# Fitting a nanobody to a DUF465 protein

The surface that our nanobody covered was built from two helical stretches, one near each end of the target chain, and the loop residues just beyond them. It offered hydrophobic side chains to rest on, mixed with charged and polar groups. The target was a bacterial DUF465 domain-containing protein.

Target sequence: MQFLDETERIVAESLLSSDENFKKIYNEHIEIDKLLNKYSTKPFLTPEEQKAIKELKLKKLYGNDIMKKIVREKIAVK

Starting nanobody: QVQLQESGGGLVQAGGSLRLSCAASGSTFSINAVGWYRQAPGKEREFVAAISSSGRTGYADSVKGRFTISRDNAKNTVYLQMNSLKPEDTAVYYCAVYGPGSPGPDYWGQGTQVTVSS

Every structure and outcome here was computed, and nothing about binding was measured. Residues are numbered sequentially along each chain, not by an antibody scheme.

In the starting model, the nanobody's first two binding loops, CDR1 and CDR2, met the target helix carrying Ile10, Glu13 and Ser14. The third, CDR3, stretched from target Ser18 and Asp19 to Glu73 and Lys74, while the framework covered target Thr7, Ile75 and Val77. Each mutant was made from the running best and compared with it.

## 1. Asn32Ile

Asn32Ile, in CDR1, scored about level with the starting design. The asparagine had only grazed target Ser14 and Ser18, and the isoleucine grazed Ser14 alone. With so little contact, trading a polar side chain for a hydrophobic one apparently mattered little. The starting design remained the running best.

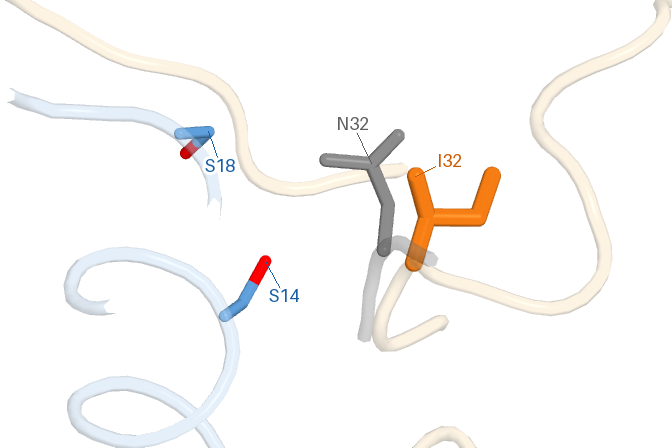
Asn32Ile beside target Ser14 and Ser18, with the old side chain in gray, the new one in orange and target residues in blue. The close-ups each come from a single predicted structure, whose polar contacts are dashed; the description keeps to bonds found in a majority of the models.

## 2. Ser52Met + Ser54Tyr

Ser52Met + Ser54Tyr was predicted to impair binding severely. Both CDR2 serines had hydrogen-bonded to target Glu13, and Ser52 had also rested against target Ile10. The mutant could not be placed reliably on the target. Small hydroxyl-bearing residues suit a nearby carboxylate, and bulkier ones may have crowded it, though we could not blame either mutation separately.

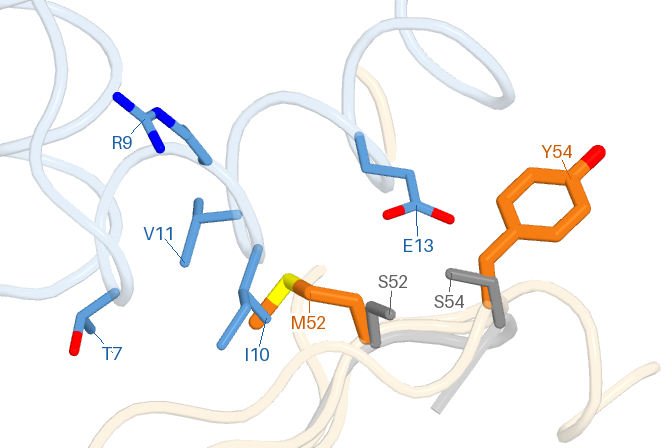
Ser52Met + Ser54Tyr laid onto the earlier pose, near target Ile10 and Glu13.

## 3. Pro105Gln

In CDR3, Pro105Gln was predicted to be harmless, but offered no gain and was not kept. The proline had brushed target Lys74 and Ala76, whereas the glutamine found no lasting partner. Binder Tyr37, Gly101 and Asp106 gained contacts with target Lys74. Meanwhile, binder Tyr37 and Arg45 let go of target Val77, and binder Gly104 lost its backbone bond to target Glu73. These shifts may have cancelled out.

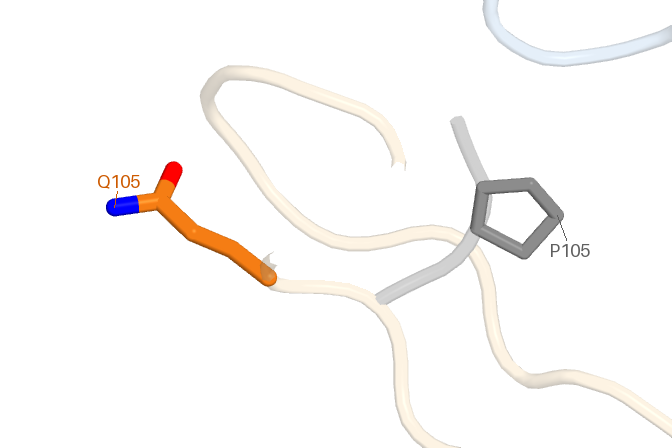
Pro105Gln with the old binder laid onto the new pose and no target residue close enough to draw.

## 4. Ala33Trp

Ala33Trp scored far below the running best. This CDR1 alanine had nestled against target Ile10 while its backbone hydrogen-bonded to target Ser14. With tryptophan, no convincing complex emerged. A backbone held so close to the helix probably left room for a methyl group but not for an indole ring.

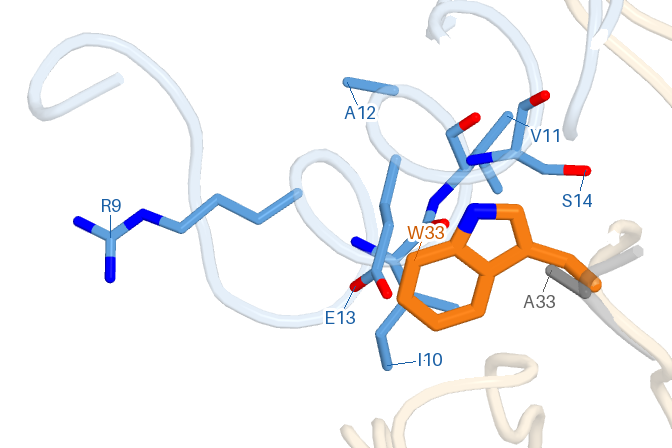
Ala33Trp superimposed on the earlier pose, against target residues Arg9 through Ser14.

## 5. Tyr98Ser

The Tyr98Ser mutant was a much poorer predicted binder. In CDR3, the tyrosine had lain against target Val11 and Lys74, with its backbone bonded to target Ser14. With serine, the binding arrangement became uncertain. The ring had spanned both helical stretches, and serine was presumably too small to fill that space.

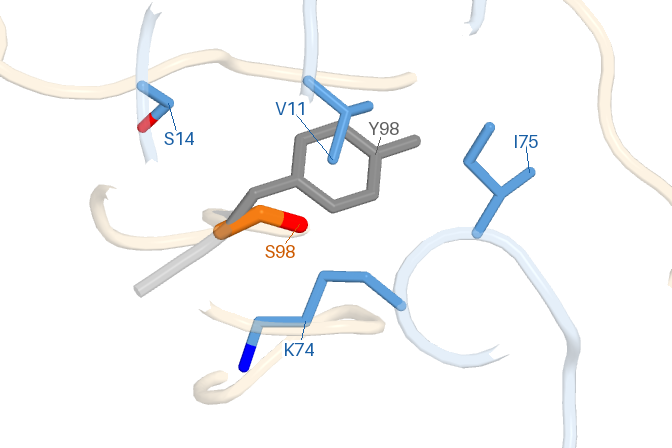
Tyr98Ser laid onto the earlier pose, among target Val11, Ser14, Lys74 and Ile75.

## 6. Gly58Ser

Gly58Ser was predicted to improve binding, and the mutant became the running best. The CDR2 glycine had scarcely reached target Thr7 and Ile10. Serine settled against target Glu6 and Thr7, hydrogen-bonding to both the backbone and the side chain of the threonine. A small polar group seems to have been just enough to close a gap.

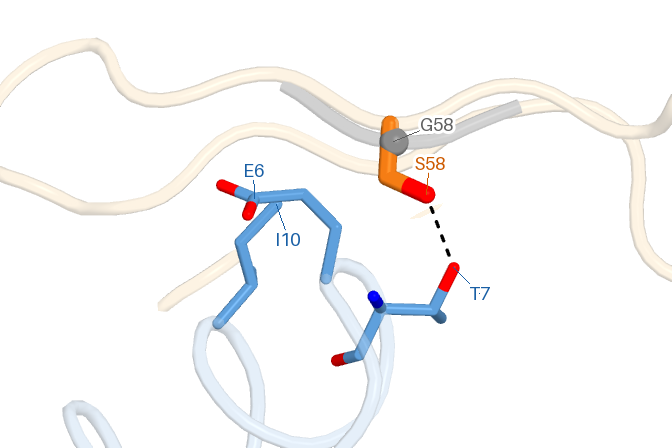
Gly58Ser beside target Glu6, Thr7 and Ile10.

## 7. Pro103Thr

Pro103Thr scored below the new running best and was dropped. Proline and threonine both leaned on target Glu73 from this CDR3 position, so the contacts did not explain the decline.

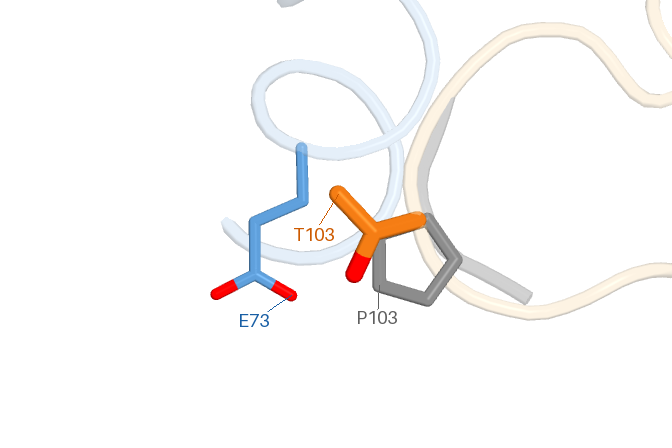
Pro103Thr next to target Glu73.

## 8. Asp106Asn

Asp106Asn gave a better predicted binder and was carried forward with Gly58Ser. The CDR3 aspartate had formed a salt bridge with target Lys74, and the neutral asparagine hydrogen-bonded to it instead. Elsewhere, the backbone of binder Ile31 lost a bond to target Ser17. The contacts alone would not suggest a gain. One possibility is that an amide cost less to withdraw from water than a carboxylate.

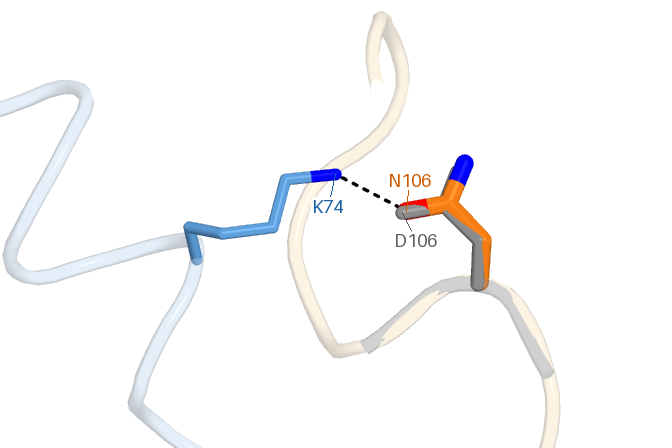
Asp106Asn next to target Lys74.

## 9. Asn32Leu + Thr57His

Together, Asn32Leu + Thr57His scored above the running best, and both mutations joined it. Before and after, CDR1 position 32 only skimmed target Ser14 and Ser18, and CDR2 position 57 only skimmed target Glu6 and Ile10. A new hydrogen bond appeared elsewhere, between the backbone of binder Ser54 and target Glu13. The loops may have settled differently, but neither mutation could be credited alone.

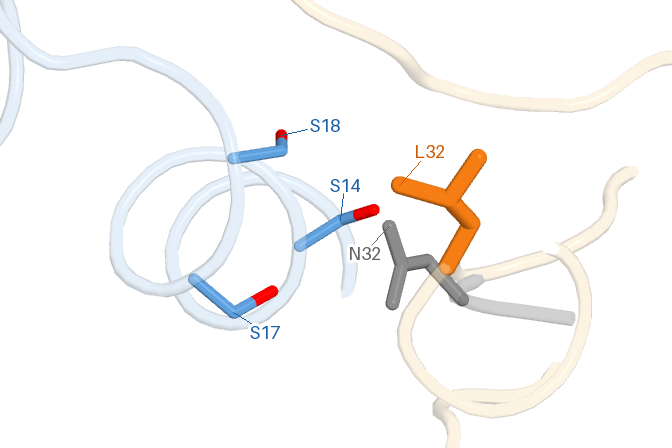
Asn32Leu beside target Ser14, Ser17 and Ser18.

## 10. Ala33Val + Ser58Asn

Ala33Val + Ser58Asn was predicted to be very harmful. Binder Ala33 had fitted against target Ile10 and bonded to Ser14, while binder Ser58 had touched target Glu6 and bonded to Thr7. The mutant had no dependable placement. Both side chains grew only modestly, which suggested a tight fit at one or both sites.

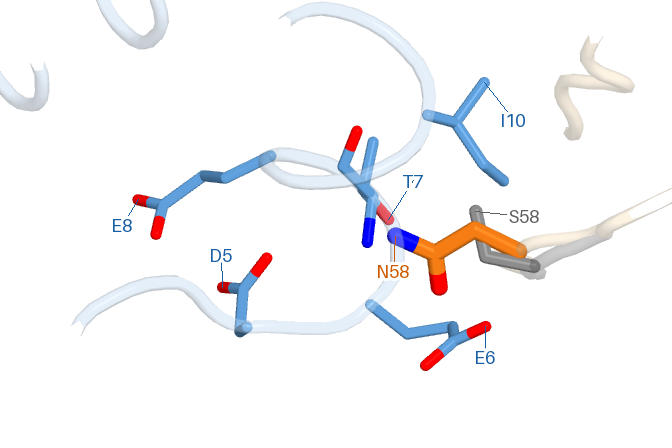
Ser58Asn overlaid on the earlier pose, near target Glu6, Thr7 and Ile10.

## 11. Pro103Lys

Pro103Lys left predicted binding essentially unchanged and was not adopted. Like the proline, the lysine rested on target Glu73. We might have expected opposite charges to pair, but no salt bridge appeared in the model.

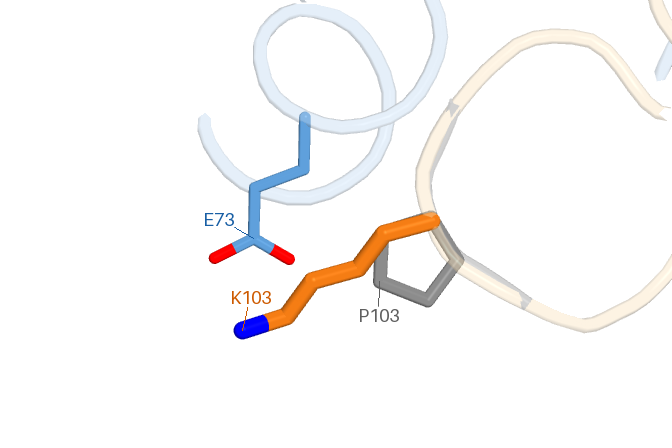
Pro103Lys alongside target Glu73.

## 12. Pro103Tyr

Pro103Tyr scored about the same as the running best, so proline stayed. The tyrosine kept the contact with target Glu73 and also reached target Ala76 and Lys78, without evident benefit. Since lysine and tyrosine were both tolerated, proline's rigidity seemed unnecessary here. Threonine's drawback may instead have been its branching close to the backbone.

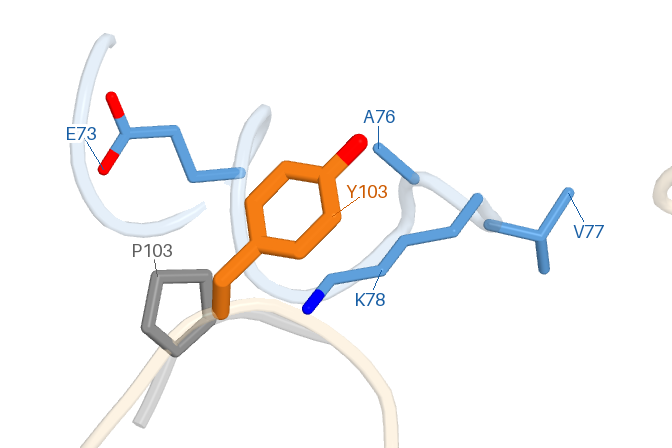
Pro103Tyr with target Glu73, Ala76, Val77 and Lys78.

## 13. Pro100Ile + Gly104Trp

Pro100Ile + Gly104Trp made a far poorer predicted binder. In CDR3, Pro100 had covered target Ser18 and Asp19, and the Gly104 backbone had hydrogen-bonded to target Glu73 and Lys74. The mutant yielded no trustworthy complex. Glycine allows close approaches and turns that tryptophan may have prevented, although losing the proline could also have been responsible.

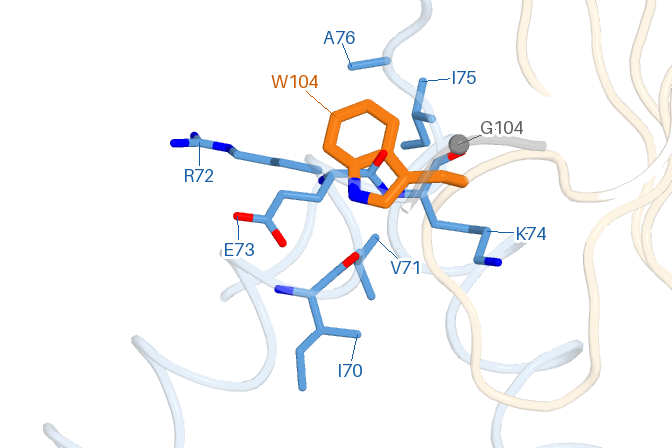
Gly104Trp laid onto the earlier pose, beside target residues Ile70 through Ala76.

## 14. Ser54Arg

Ser54Arg was predicted to be neither helpful nor harmful, and the running best stood. A salt bridge to target Glu13 replaced the serine's hydrogen bonds, and another formed between binder Glu44 and target Lys78. However, binder Ser52 and Ser53 lost their bonds to target Glu13, and binder Ala50 came off target Ile10. The new charge pairs seem merely to have made up for those losses.

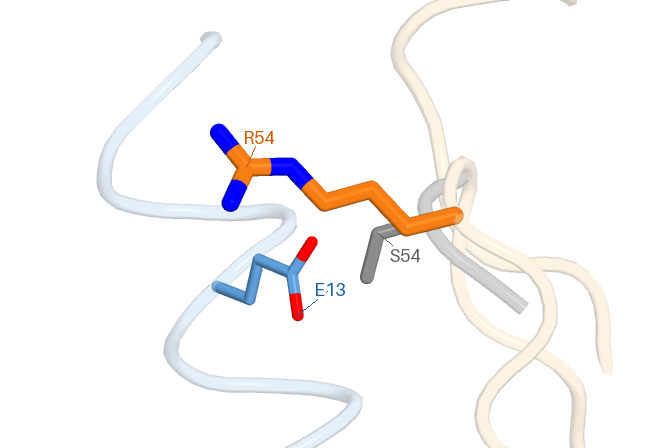
Ser54Arg beside target Glu13.

## 15. Ala50Phe + Ser52His

Ala50Phe + Ser52His scored far below the running best. Both original CDR2 residues had sat against target Ile10, with the serine also bonded to target Glu13. With two rings in their place, the nanobody's position became unclear. The isoleucine probably needed the hollow that small residues left, though the pair did not reveal which site mattered more.

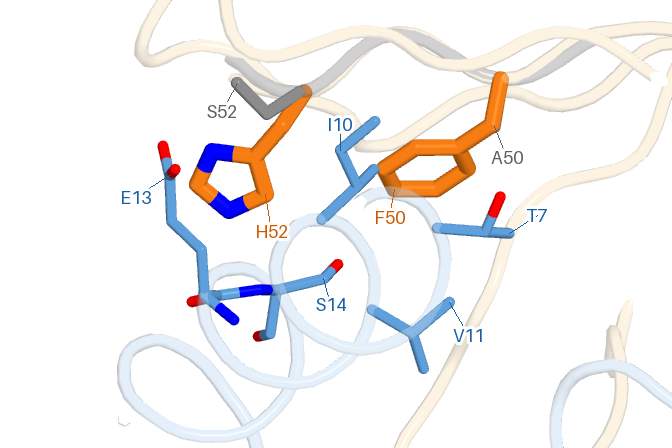
Ala50Phe + Ser52His superimposed on the earlier pose, near target Thr7, Ile10 and Glu13.

## 16. Ser58Lys

Ser58Lys was predicted to impair binding greatly. The serine had fitted against target Glu6 and Thr7 and hydrogen-bonded to the latter, while the lysine mutant found no well-defined fit. A positive charge might seem a natural partner for the glutamate, but a gap that suited serine was probably too shallow for so long a side chain.

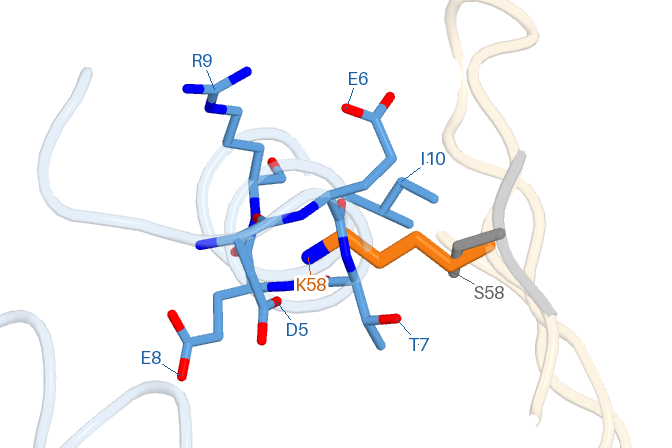
Ser58Lys overlaid on the earlier pose, against target residues Asp5 through Ile10.

## 17. Gly99Asp

In CDR3, Gly99Asp was predicted to be highly harmful. The glycine had hydrogen-bonded to target Lys74 through its backbone, and with aspartate the complex could not be modelled with confidence. Any attraction to the lysine was perhaps outweighed by crowding, or by the loss of a loop shape that needed glycine.

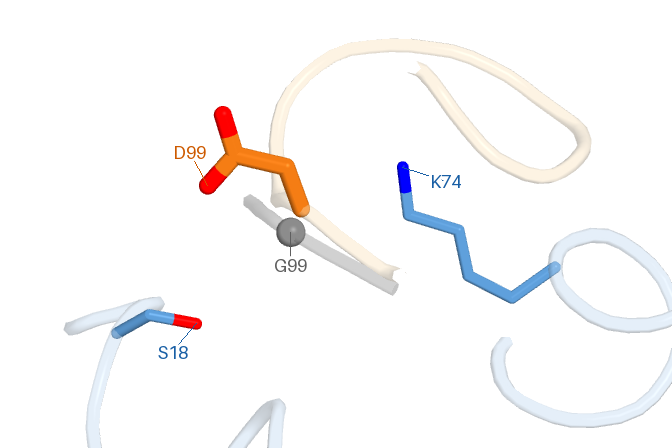
Gly99Asp with target Ser18 and Lys74.

## 18. Ile51Val

Ile51Val scored on a par with the running best and was not retained. Both residues made only glancing contact with target Ile10, so trimming one carbon from this CDR2 side chain probably took little from the interface.

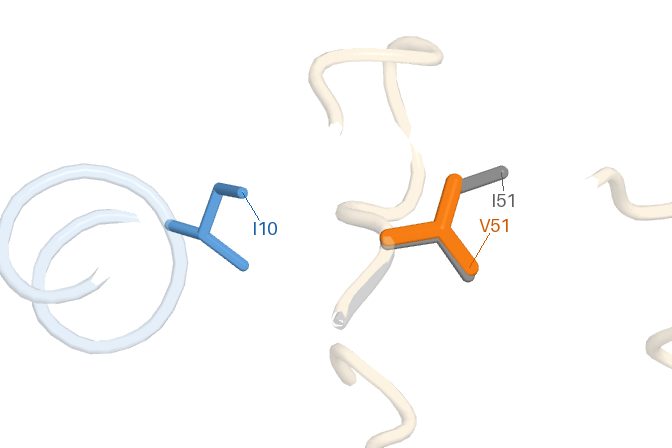
Ile51Val near target Ile10.

## 19. Ala33His + Ser54Asp

The Ala33His + Ser54Asp mutant was a much poorer predicted binder. Binder Ala33 had contacted target Ile10 and Ser14, and binder Ser54 had hydrogen-bonded to target Glu13. No reliable arrangement remained. Histidine may have crowded the helix, as suspected for tryptophan, and aspartate may have repelled the glutamate, but their effects could not be separated.

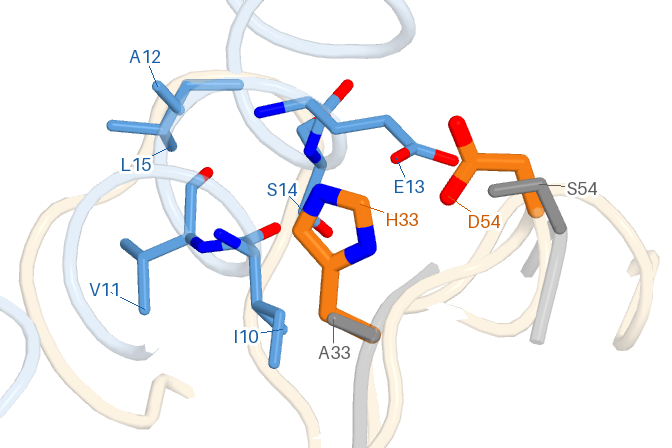
Ala33His + Ser54Asp laid onto the earlier pose, near target Ile10, Glu13 and Ser14.

## What this target wanted from a binder

The overall best design came from mutant 9 and carried Asn32Leu + Thr57His + Gly58Ser + Asp106Asn. It scored far above the start, and its interface was predicted with confidence.

Final nanobody: QVQLQESGGGLVQAGGSLRLSCAASGSTFSILAVGWYRQAPGKEREFVAAISSSGRHSYADSVKGRFTISRDNAKNTVYLQMNSLKPEDTAVYYCAVYGPGSPGPNYWGQGTQVTVSS

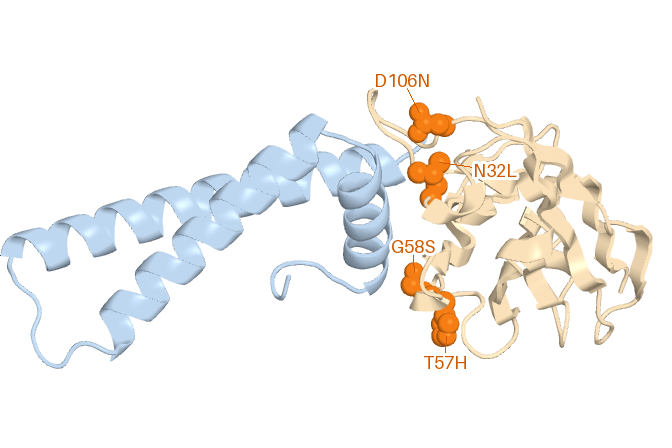
The whole final complex, with the target in pale blue, the binder in pale orange and the side chains that differ from the start as orange spheres.

Along the helix bearing target Ile10, the predictions favored small binder residues: alanines at 33 and 50 against the isoleucine, serines at 52 to 54 around target Glu13, and serine at 58 bonded to target Thr7. Beside them, binder Arg56 paired with target Glu6 and Glu13, though it was never varied. Arginine was also tolerated at binder position 54, and leucine at 32 with histidine at 57 was favored as a pair.

In CDR3, the predictions favored tyrosine at 98 spanning target Val11 and Lys74, glycine at 99, keeping Pro100 and Gly104 together, and a neutral amide over a carboxylate at 106. Position 103 accepted proline, lysine or tyrosine, but fared worse with threonine. Framework Tyr37, Arg45 and Trp108 covered target Val77, and framework Phe47 met target Thr7, all untested by mutation.

Above all, the predictions argued against stripping the ring from binder position 98, adding bulk where the loops already lay close to the target, and putting a charge at snug binder sites such as 58 and 99 simply because an opposite charge lay nearby.